The surface our binder covers on this target is a greasy patch with a charged rim. Tryptophan, leucine, proline and methionine side chains lie in the middle, and acidic and basic residues sit around them. The target is a nucleotidyltransferase domain-containing protein from Hyphomicrobiales, and the binder is a nanobody, a single antibody domain that makes contact largely through three loops, CDR1, CDR2 and CDR3. Everything I show you, structures and outcomes alike, is computed; nothing here has been measured in an assay.

Target sequence: MIVTVAERKSEEAARRSAAVAAVVAELRDHARRLGGRYILHGSAARGAMRYDSDVDLVLDFPSAAEGEAWRFAEKACHRHRLPCDILPLAMTEGRFRARLEAEGVVLS

Starting binder sequence: QVQLVESGGGLVQAGGSLRLSCAASGSLASMHLVGWYRQAPGKQRDFLAVIRRSGSTLYADSVKGRFTISRDNAKNTAYLQMNSLKVEDTAVYYCAALRRGPEFKFYWGQGTQVTVSS

The predicted pose of the binder on its target:
Amino acid sequence: MIVTVAERKSEEAARRSAAVAAVVAELRDHARRLGGRYILHGSAARGAMRYDSDVDLVLDFPSAAEGEAWRFAEKACHRHRLPCDILPLAMTEGRFRARLEAEGVVLS
Amino acid sequence: QVQLVESGGGLVQAGGSLRLSCAASGSLASMHLVGWYRQAPGKQRDFLAVIRRSGSTLYADSVKGRFTISRDNAKNTAYLQMNSLKVEDTAVYYCAALRRGPEFKFYWGQGTQVTVSS
Repeated sequence: MIVTVAERKSEEAARRSAAVAAVVAELRDHARRLGGRYILHGSAARGAMRYDSDVDLVLDFPSAAEGEAWRFAEKACHRHRLPCDILPLAMTEGRFRARLEAEGVVLS
Repeated sequence: QVQLVESGGGLVQAGGSLRLSCAASGSLASMHLVGWYRQAPGKQRDFLAVIRRSGSTLYADSVKGRFTISRDNAKNTAYLQMNSLKVEDTAVYYCAALRRGPEFKFYWGQGTQVTVSS
């Protein structure tokens, strides 16, 4: 059976979309436990995952929980074979921060 | 403990290019994130770009396609290549870095002035 490059890309995009739903469920639960929130943005937040799309996350947690929140998100994405890109809220400012707050999908 | 020093700013005509450098006094490779920000007179500081230890990048929409962040571990330096500069890019540009741990540690440079003339 021969699978074209286009078919492989389409299959991976579908896999990543389904995997995002699983990761989102795990992140919501963990955010509640730690008393913070993950903010999903980019392709995953728009429901527009491509074969090469990462999961883009912003972390907004109490200082004591920041390291654990980051490690958990990395583990969850890794288990689902999703590359993840993590940025703490403190490193978002100005127009990027405003857009994140207006358009990001809060996971809490 | 870690100091970040920006350089490469100056006066440039609109449409021109500049390359900013951010030299770290400590190991830049140990930083989980390195980023560039800018602050125009009378404005709030604005996020521009970040590069992760993995090499992945994120850009603000206002600079996507014109600015490129990179890092050179051998030189312990991060860069911001700025092309197609506009007058509204006039600002003080700051380098920042984050080291991950139980709590996050942030480091900020002192800034370098970029002035874009029409």

I number residues sequentially along each chain, not by an antibody scheme. On the target, Trp70, Leu87, Pro88 and Met91 form the greasy middle. The binder's Leu33 in CDR1, Val50 in CDR2, and Leu98 and Phe104 in CDR3 rest there. Around the rim, binder Arg52 pairs with target Asp85, Arg100 with Glu74, Arg45 with Glu93, Asp46 with Arg95, and Asp61 with Arg99. This starting design is our first template, and each candidate is compared with the template of the moment.

## Candidate 1: Val50Ala

In the presence of Val50Ala, predicted binding to the target appears greatly diminished, so the template stays. In the template, Val50 of CDR2 sits against target Leu87. With alanine, the model no longer settles on a trustworthy placement. Alanine is smaller, so it probably offers Leu87 too little greasy surface.

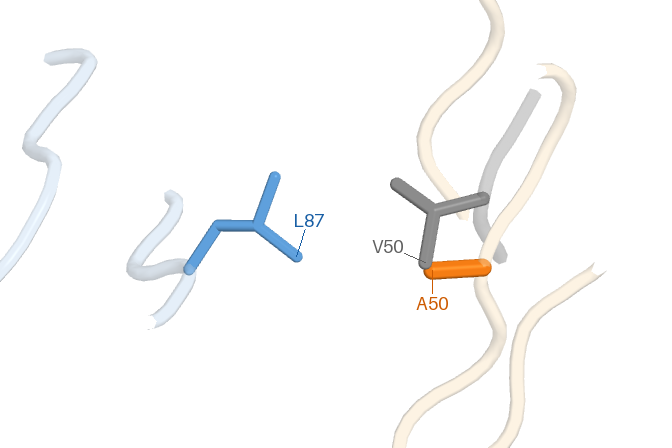
Val50Ala beside target Leu87, with the old side chain in gray, the new one in orange and the target in blue. Throughout, dashed lines are the polar contacts of just the one model drawn; the discussion ignores those that don't recur across predictions.

## Candidate 2: Arg100Trp + Phe104Tyr

Binding to the target is what we examine for this CDR3 pair, and the predicted result is a large loss relative to the template, which we keep. Arg100 lies on target Trp70 and pairs with Glu74. Phe104 touches Glu66, Trp70 and Pro88, and its backbone hydrogen-bonds to Glu66. The variant yields no reliable pose. Tryptophan cannot replace arginine's charge, which may matter, but the two substitutions cannot be separated.

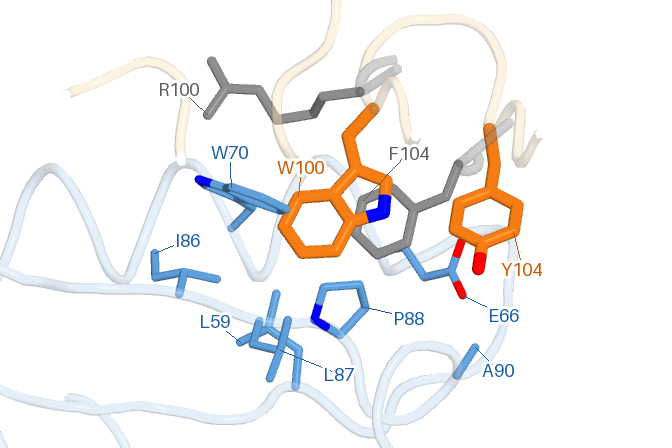
Arg100Trp and Phe104Tyr, laid onto the earlier design's pose, near target Glu66, Trp70 and Pro88.

## Candidate 3: Gly101Ser + Phe104Leu

Carrying Gly101Ser + Phe104Leu, the binder is expected to attach to the target far less firmly, and the template is unchanged. Gly101 makes only marginal contact with target Gly67, while Phe104 covers Trp70 and Pro88. The predicted placement is lost. Leucine is greasy but not aromatic, so it may be a poor partner for Trp70. The serine could also contribute.

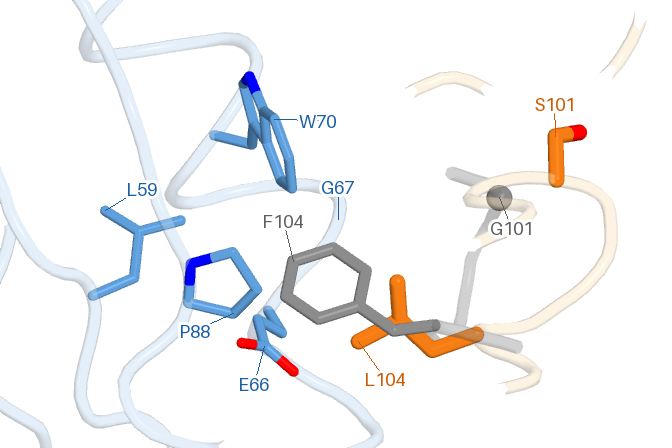
Gly101Ser and Phe104Leu near target Glu66, Gly67, Trp70 and Pro88.

## Candidate 4: Arg100Leu

When you put Arg100Leu into the binder, predicted affinity for the target falls, though less drastically than for the first three. The template holds its place. This substitution stands alone, so it is informative. Leu100 still rests on target Trp70, but the salt bridge to Glu74 is gone, and so is the backbone pairing between binder Pro102 and target Gly67. The likely cost is the missing positive charge.

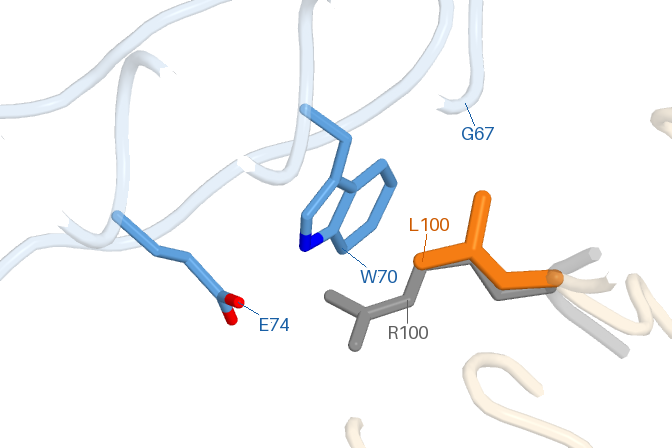
Arg100Leu near target Gly67, Trp70 and Glu74.

## Candidate 5: Leu58Trp

Relative to the template, Leu58Trp makes the binder a much poorer predicted binder of the target, and it is not carried forward. Leu58, at the edge of CDR2, leans on target Phe96. Tryptophan is also greasy, but the model finds no dependable pose with it. Its bulk may simply be too much for this spot.

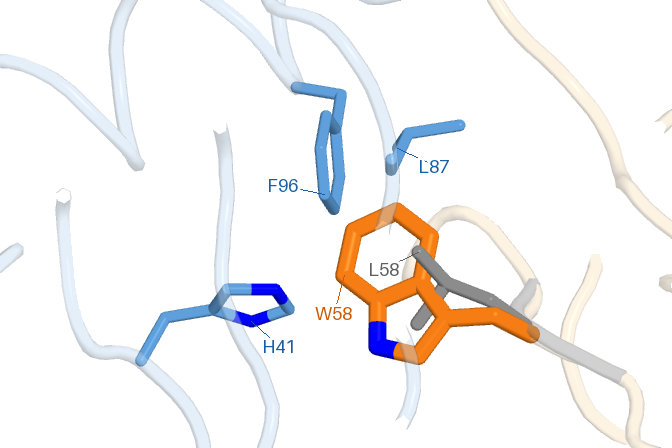
Leu58Trp, laid onto the earlier design's pose, near target His41, Leu87 and Phe96.

## Candidate 6: Arg52Thr + Glu103Leu

For the Arg52Thr + Glu103Leu variant, the interface with the target is predicted to bind much worse, so we return to the template. There, Arg52 of CDR2 contacts Asp85, forms a salt bridge with it and hydrogen-bonds to the backbone of Ile86. Glu103 of CDR3 touches Ser63. No pose holds up for the variant. Threonine is short and uncharged, so it probably gives up much of what Arg52 does, but the leucine is a second suspect.

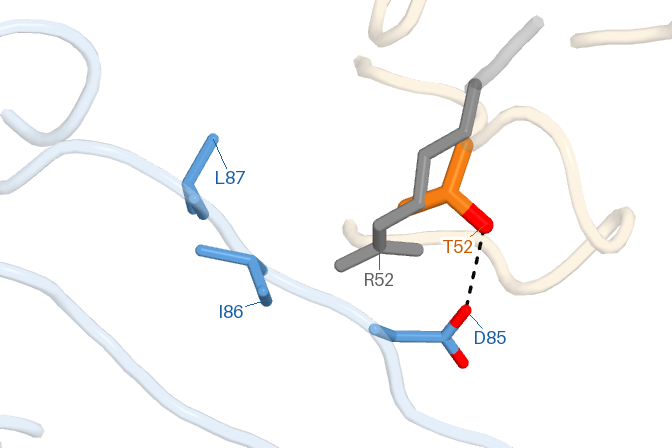
Arg52Thr near target Asp85, Ile86 and Leu87.

## Candidate 7: Arg52Thr + Phe104Ile

In the presence of Arg52Thr + Phe104Ile, predicted binding appears strongly diminished, and the template survives. The threonine is back, now alongside a change at Phe104, the aromatic residue over target Trp70 and Pro88. Again the model commits to no placement. Isoleucine keeps the grease but loses the ring, which may weaken that contact. We cannot divide the damage between the two sites.

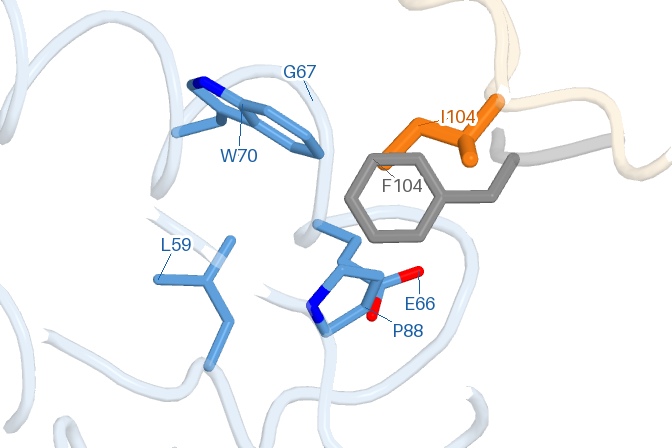
Phe104Ile near target Leu59, Glu66, Gly67, Trp70 and Pro88.

## Candidate 8: Arg100Phe

Binding to the target is again the question for Arg100Phe, and the predicted result is a large loss relative to the template, which remains. This is another single substitution. Phenylalanine could in principle stack on target Trp70, but it cannot form a salt bridge with Glu74. No credible pose emerges, which again suggests that this site needs its positive charge.

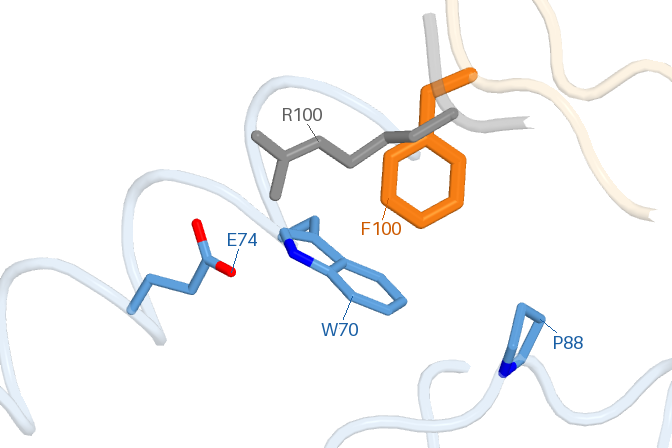
Arg100Phe near target Trp70, Glu74 and Pro88.

## Candidate 9: Met31Phe + Arg52Phe

Carrying Met31Phe + Arg52Phe, the binder is predicted to attach to the target less firmly, and the template stays. Residue 31 has no steady contact before or after. Phe52 still touches Asp85 but loses the salt bridge and the hydrogen bond to Ile86's backbone. Binder Ser54 and Ser56 gain hydrogen bonds to Asp85 and Asp54, yet Leu33 lets go of Trp70 and Pro88, and Asp46 loses a hydrogen bond to Arg95's backbone. The retreat of Leu33 from the greasy middle may be part of the cost, but the pair leaves the cause open.

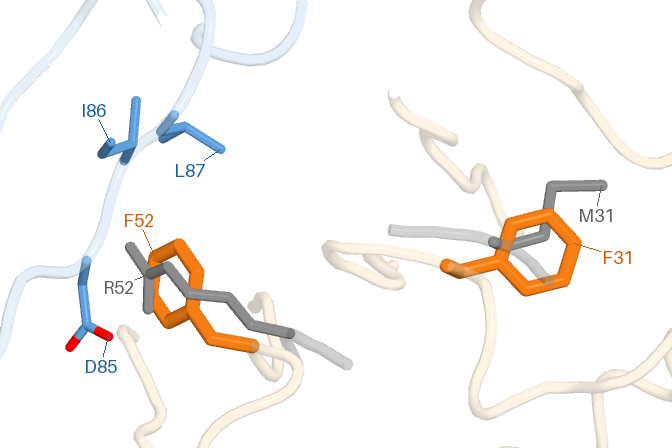
Met31Phe and Arg52Phe near target Asp85, Ile86 and Leu87.

## Candidate 10: Glu103Lys + Phe104Asn

When you put Glu103Lys + Phe104Asn into the binder, predicted affinity for the target falls sharply, and the template is kept. Lys103 finds no steady partner where Glu103 had touched Ser63. Asn104 manages a hydrogen bond to Glu66 but drops Trp70 and Pro88, and Pro102 loses its backbone link to Gly67. A small polar side chain is probably a weak substitute for an aromatic ring on this greasy surface.

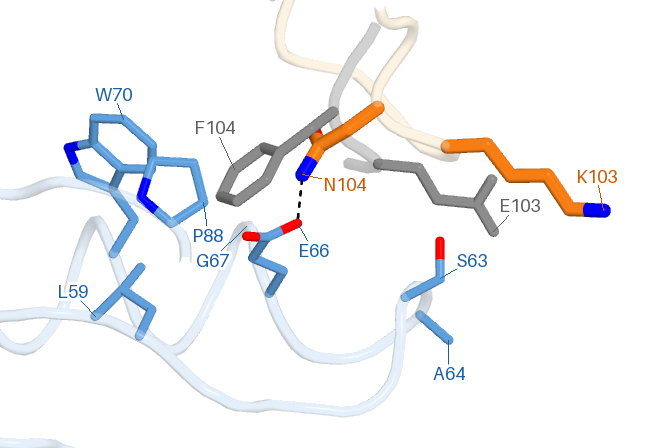
Glu103Lys and Phe104Asn near target Ser63, Glu66, Trp70 and Pro88.

## Candidate 11: Leu98Tyr + Glu103Ser

Relative to the template, Leu98Tyr + Glu103Ser makes the binder a poorer predicted binder of the target, so neither substitution is kept. Locally, Tyr98 looks good: it retains Trp70, Pro88 and Met91 and adds a hydrogen bond to Glu66. But Ser103 loses Ser63, Pro102 loses Gly67, and Phe104 loses both Trp70 and its backbone hydrogen bond to Glu66. Perhaps the larger tyrosine disturbs its neighbors in CDR3.

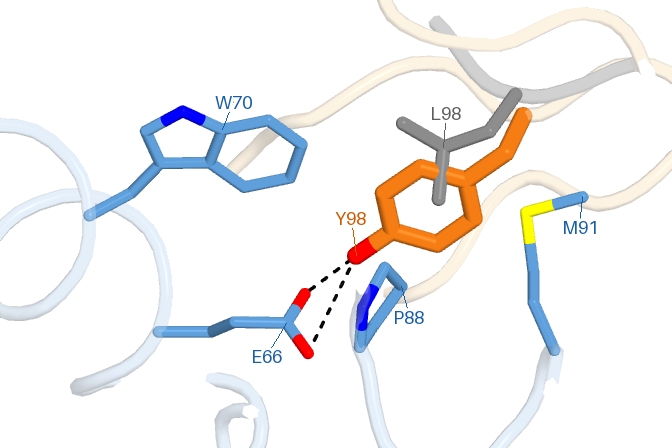
Leu98Tyr near target Glu66, Trp70, Pro88 and Met91.

## Candidate 12: Leu98Gln + Gly101Asp

For the Leu98Gln + Gly101Asp variant, the interface with the target is predicted to bind far worse, and the template stands. Leu98 normally sits against Trp70, Pro88 and Met91. Glutamine brings a polar group to that greasy surface, and aspartate adds a negative charge next door. Either could explain why no convincing pose appears.

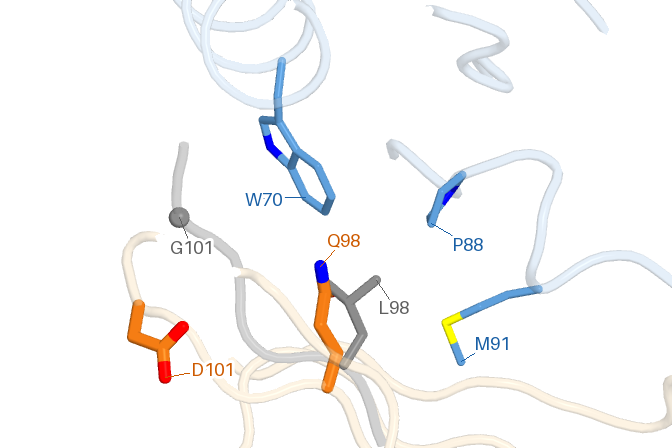
Leu98Gln and Gly101Asp, laid onto the earlier design's pose, near target Trp70, Pro88 and Met91.

## Candidate 13: Leu33Lys + Arg100Lys

In the presence of Leu33Lys + Arg100Lys, predicted binding appears severely diminished, with the template unchanged. Lys100 keeps the positive charge that could face Glu74. Lys33, though, puts a charge where Leu33 had met Trp70, Leu87, Pro88 and Met91. That is a plausible reason for the lost pose, but it does not clear Lys100.

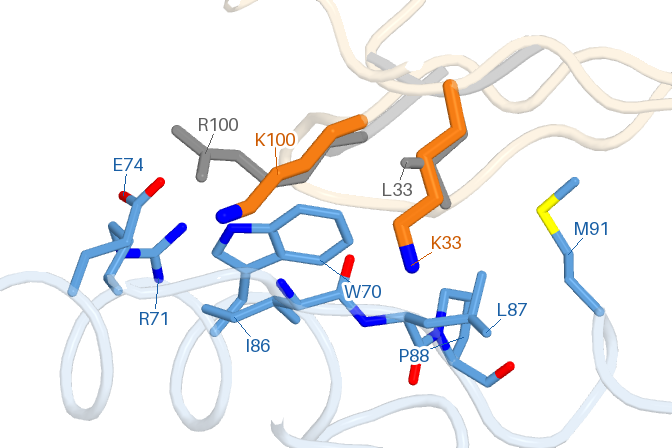
Leu33Lys and Arg100Lys, laid onto the earlier design's pose, near target Trp70, Glu74, Leu87, Pro88 and Met91.

## Candidate 14: Arg52Phe + Pro102Val

Binding to the target is examined once more for Arg52Phe + Pro102Val, and the predicted result is a gain over the template. Both substitutions carry forward. The contacts don't explain it: Phe52 keeps Asp85 but gives up the salt bridge and the bond to Ile86, Val102 only grazes Ser63 and Gly67, and Phe104 loses its backbone hydrogen bond to Glu66. Remember that Arg52Phe also appeared in Candidate 9, with a different partner and the opposite outcome.

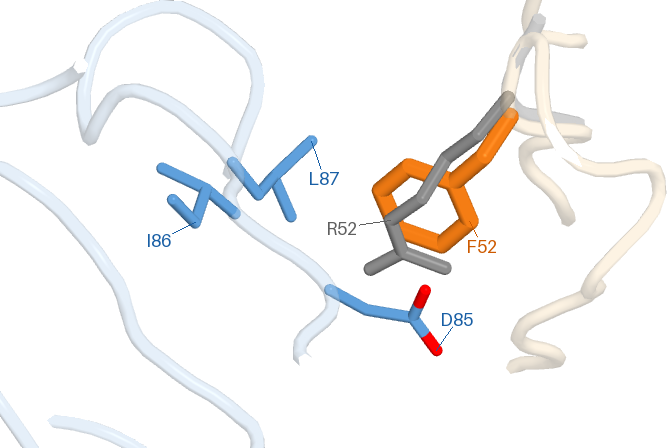
Arg52Phe near target Asp85, Ile86 and Leu87.

## Candidate 15: Phe52Thr + Arg100Ile

Carrying Phe52Thr + Arg100Ile, the binder is expected to attach to the target much less firmly than the new template, which we retain. Phe52 had touched Asp85, and Arg100 still held Trp70 and Glu74. The variant has no settled pose. Isoleucine cannot pair with Glu74, a likely contributor, though the threonine may share the blame.

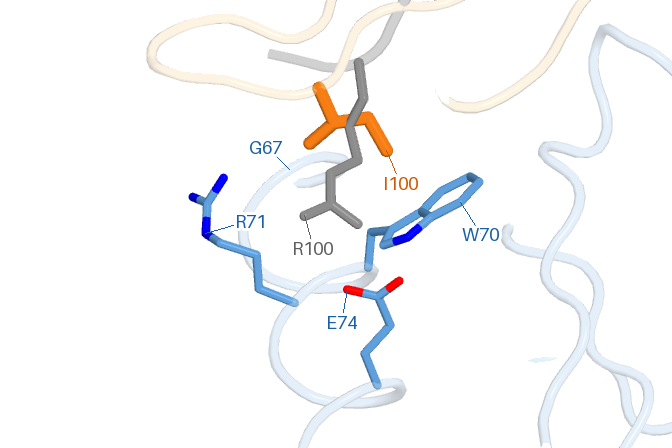
Arg100Ile near target Gly67, Trp70, Arg71 and Glu74.

## Candidate 16: Phe106Tyr

When you put Phe106Tyr into the binder, predicted affinity for the target rises, and this single substitution joins the template. Phe106, late in CDR3, already touches Pro88, Ala90 and Met91. Tyr106 keeps all three and adds a hydrogen bond to Glu66. Elsewhere, Arg45 gains a backbone pairing with Gly94, and Phe104 reaches Gly67. The plain inference is that tyrosine keeps the ring and adds a useful polar group.

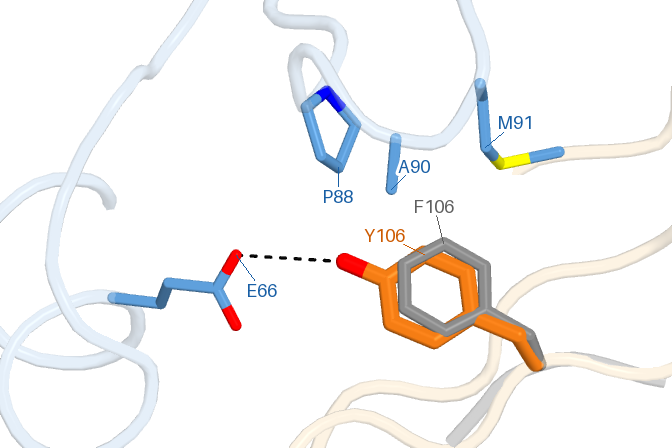
Phe106Tyr near target Glu66, Pro88, Ala90 and Met91.

## Candidate 17: Phe104Pro

Relative to the template, Phe104Pro makes the binder a poorer predicted binder of the target, and the template stays. Here position 104 is tested alone. Phe104 spans Glu66, Gly67, Trp70 and Pro88; Pro104 keeps only Glu66. Binder His32 gains a hydrogen bond to Ile86's backbone, but that evidently does not compensate. Proline is smaller and has no aromatic ring, which probably leaves the greasy surface poorly covered.

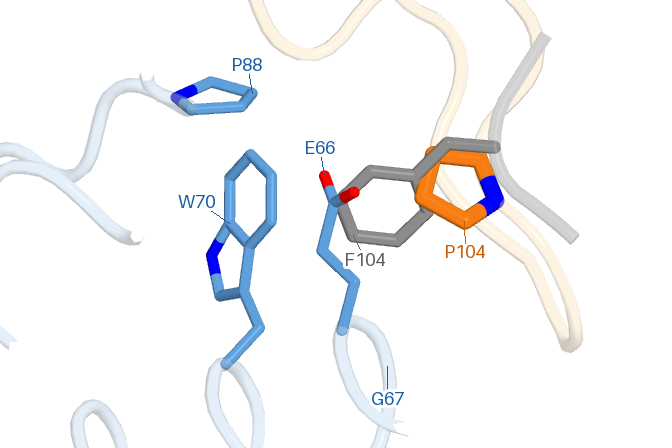
Phe104Pro near target Glu66, Gly67, Trp70 and Pro88.

## Candidate 18: Leu33Ile + Leu98Val

For the Leu33Ile + Leu98Val variant, the interface with the target is predicted to bind better, and both substitutions enter the template. Ile33 keeps Leu87 and trades Met91 for Trp70 and Pro88. Val98 keeps Met91 but leaves Trp70 and Pro88. Around them, Phe52 reaches Leu87, Val102 pairs through its backbone with Gly67, and Glu103 touches Ser63, while Phe104 gives up Gly67. Both new side chains remain greasy, and together they may let the loops settle better; which one matters more is unknown.

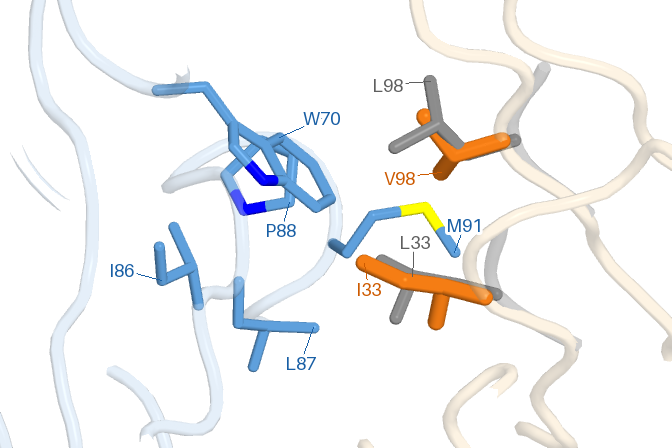
Leu33Ile and Leu98Val near target Trp70, Leu87, Pro88 and Met91.

## Candidate 19: Leu58Val + Phe104Tyr

In the presence of Leu58Val + Phe104Tyr, predicted binding appears greatly diminished, and the template is not replaced. Val58 still touches Phe96, and Tyr104 still covers Glu66, Trp70 and Pro88. However, residue 104 loses its backbone hydrogen bond to Glu66, Arg45 and Val102 lose their backbone pairings with Gly94 and Gly67, and Glu103 loses Ser63. Tyrosine's added polar group may suit this greasy site poorly, but the valine is not excluded.

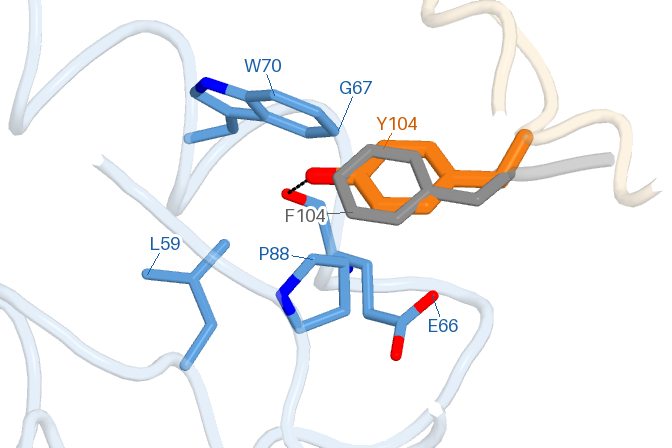
Phe104Tyr near target Leu59, Glu66, Gly67, Trp70 and Pro88.

## What this target wants from a binder

The overall best is the template that came out of Candidate 18. It differs from the start by Leu33Ile, Arg52Phe, Leu98Val, Pro102Val and Phe106Tyr, and is predicted to bind far better than the start.

Final binder sequence: QVQLVESGGGLVQAGGSLRLSCAASGSLASMHIVGWYRQAPGKQRDFLAVIFRSGSTLYADSVKGRFTISRDNAKNTAYLQMNSLKVEDTAVYYCAAVRRGVEFKYYWGQGTQVTVSS

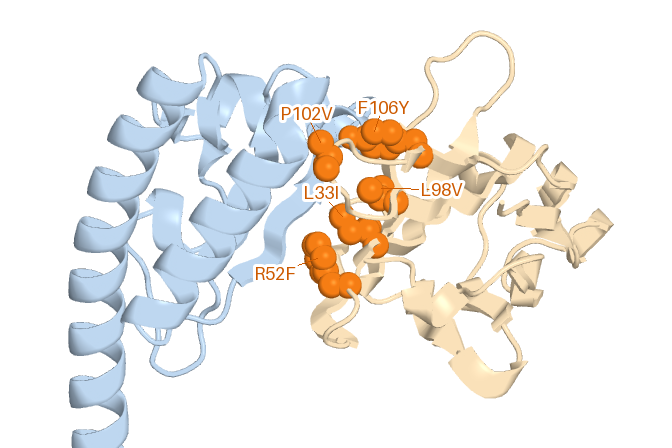
The whole final complex, with the target in pale blue, the binder in pale orange and the side chains that differ from the start as orange spheres.

What do the predictions favor? First, greasy side chains of the right size over Trp70, Leu87, Pro88 and Met91. At binder position 50, valine is favored over alanine. At 33 and 98, isoleucine and valine do well as a pair, while the variants with lysine at 33, or glutamine or tyrosine at 98, all fare worse, each with a second substitution present. At 58, leucine is favored over tryptophan; valine there is unresolved.

Second, an aromatic ring at 104. Proline alone is predicted to hurt, and every variant with leucine, isoleucine, asparagine or tyrosine also loses ground, though always in company. Position 106 differs: there tyrosine, tested alone, is favored over phenylalanine, and it gains a hydrogen bond to Glu66.

Third, arginine at 100, lying on Trp70 and paired with Glu74. Leucine and phenylalanine each fall short on their own. Lysine was seen only beside a second lysine, so charge alone is not shown to be enough.

Position 52 calls for caution. Phenylalanine belongs to the best design, but its outcome changed with its partner, and all three variants with threonine did poorly alongside other changes. Valine at 102 is favored only in combination with Phe52. At 103, glutamate remains the safer choice, since leucine, lysine and serine appeared only in losing pairs. Glycine at 101 is likewise best left alone until serine or aspartate is tested singly.

So, for this target, the predictions favor keeping the middle greasy and well fitted, holding the arginine opposite Glu74, and adding polar groups only where a partner such as Glu66 can meet them.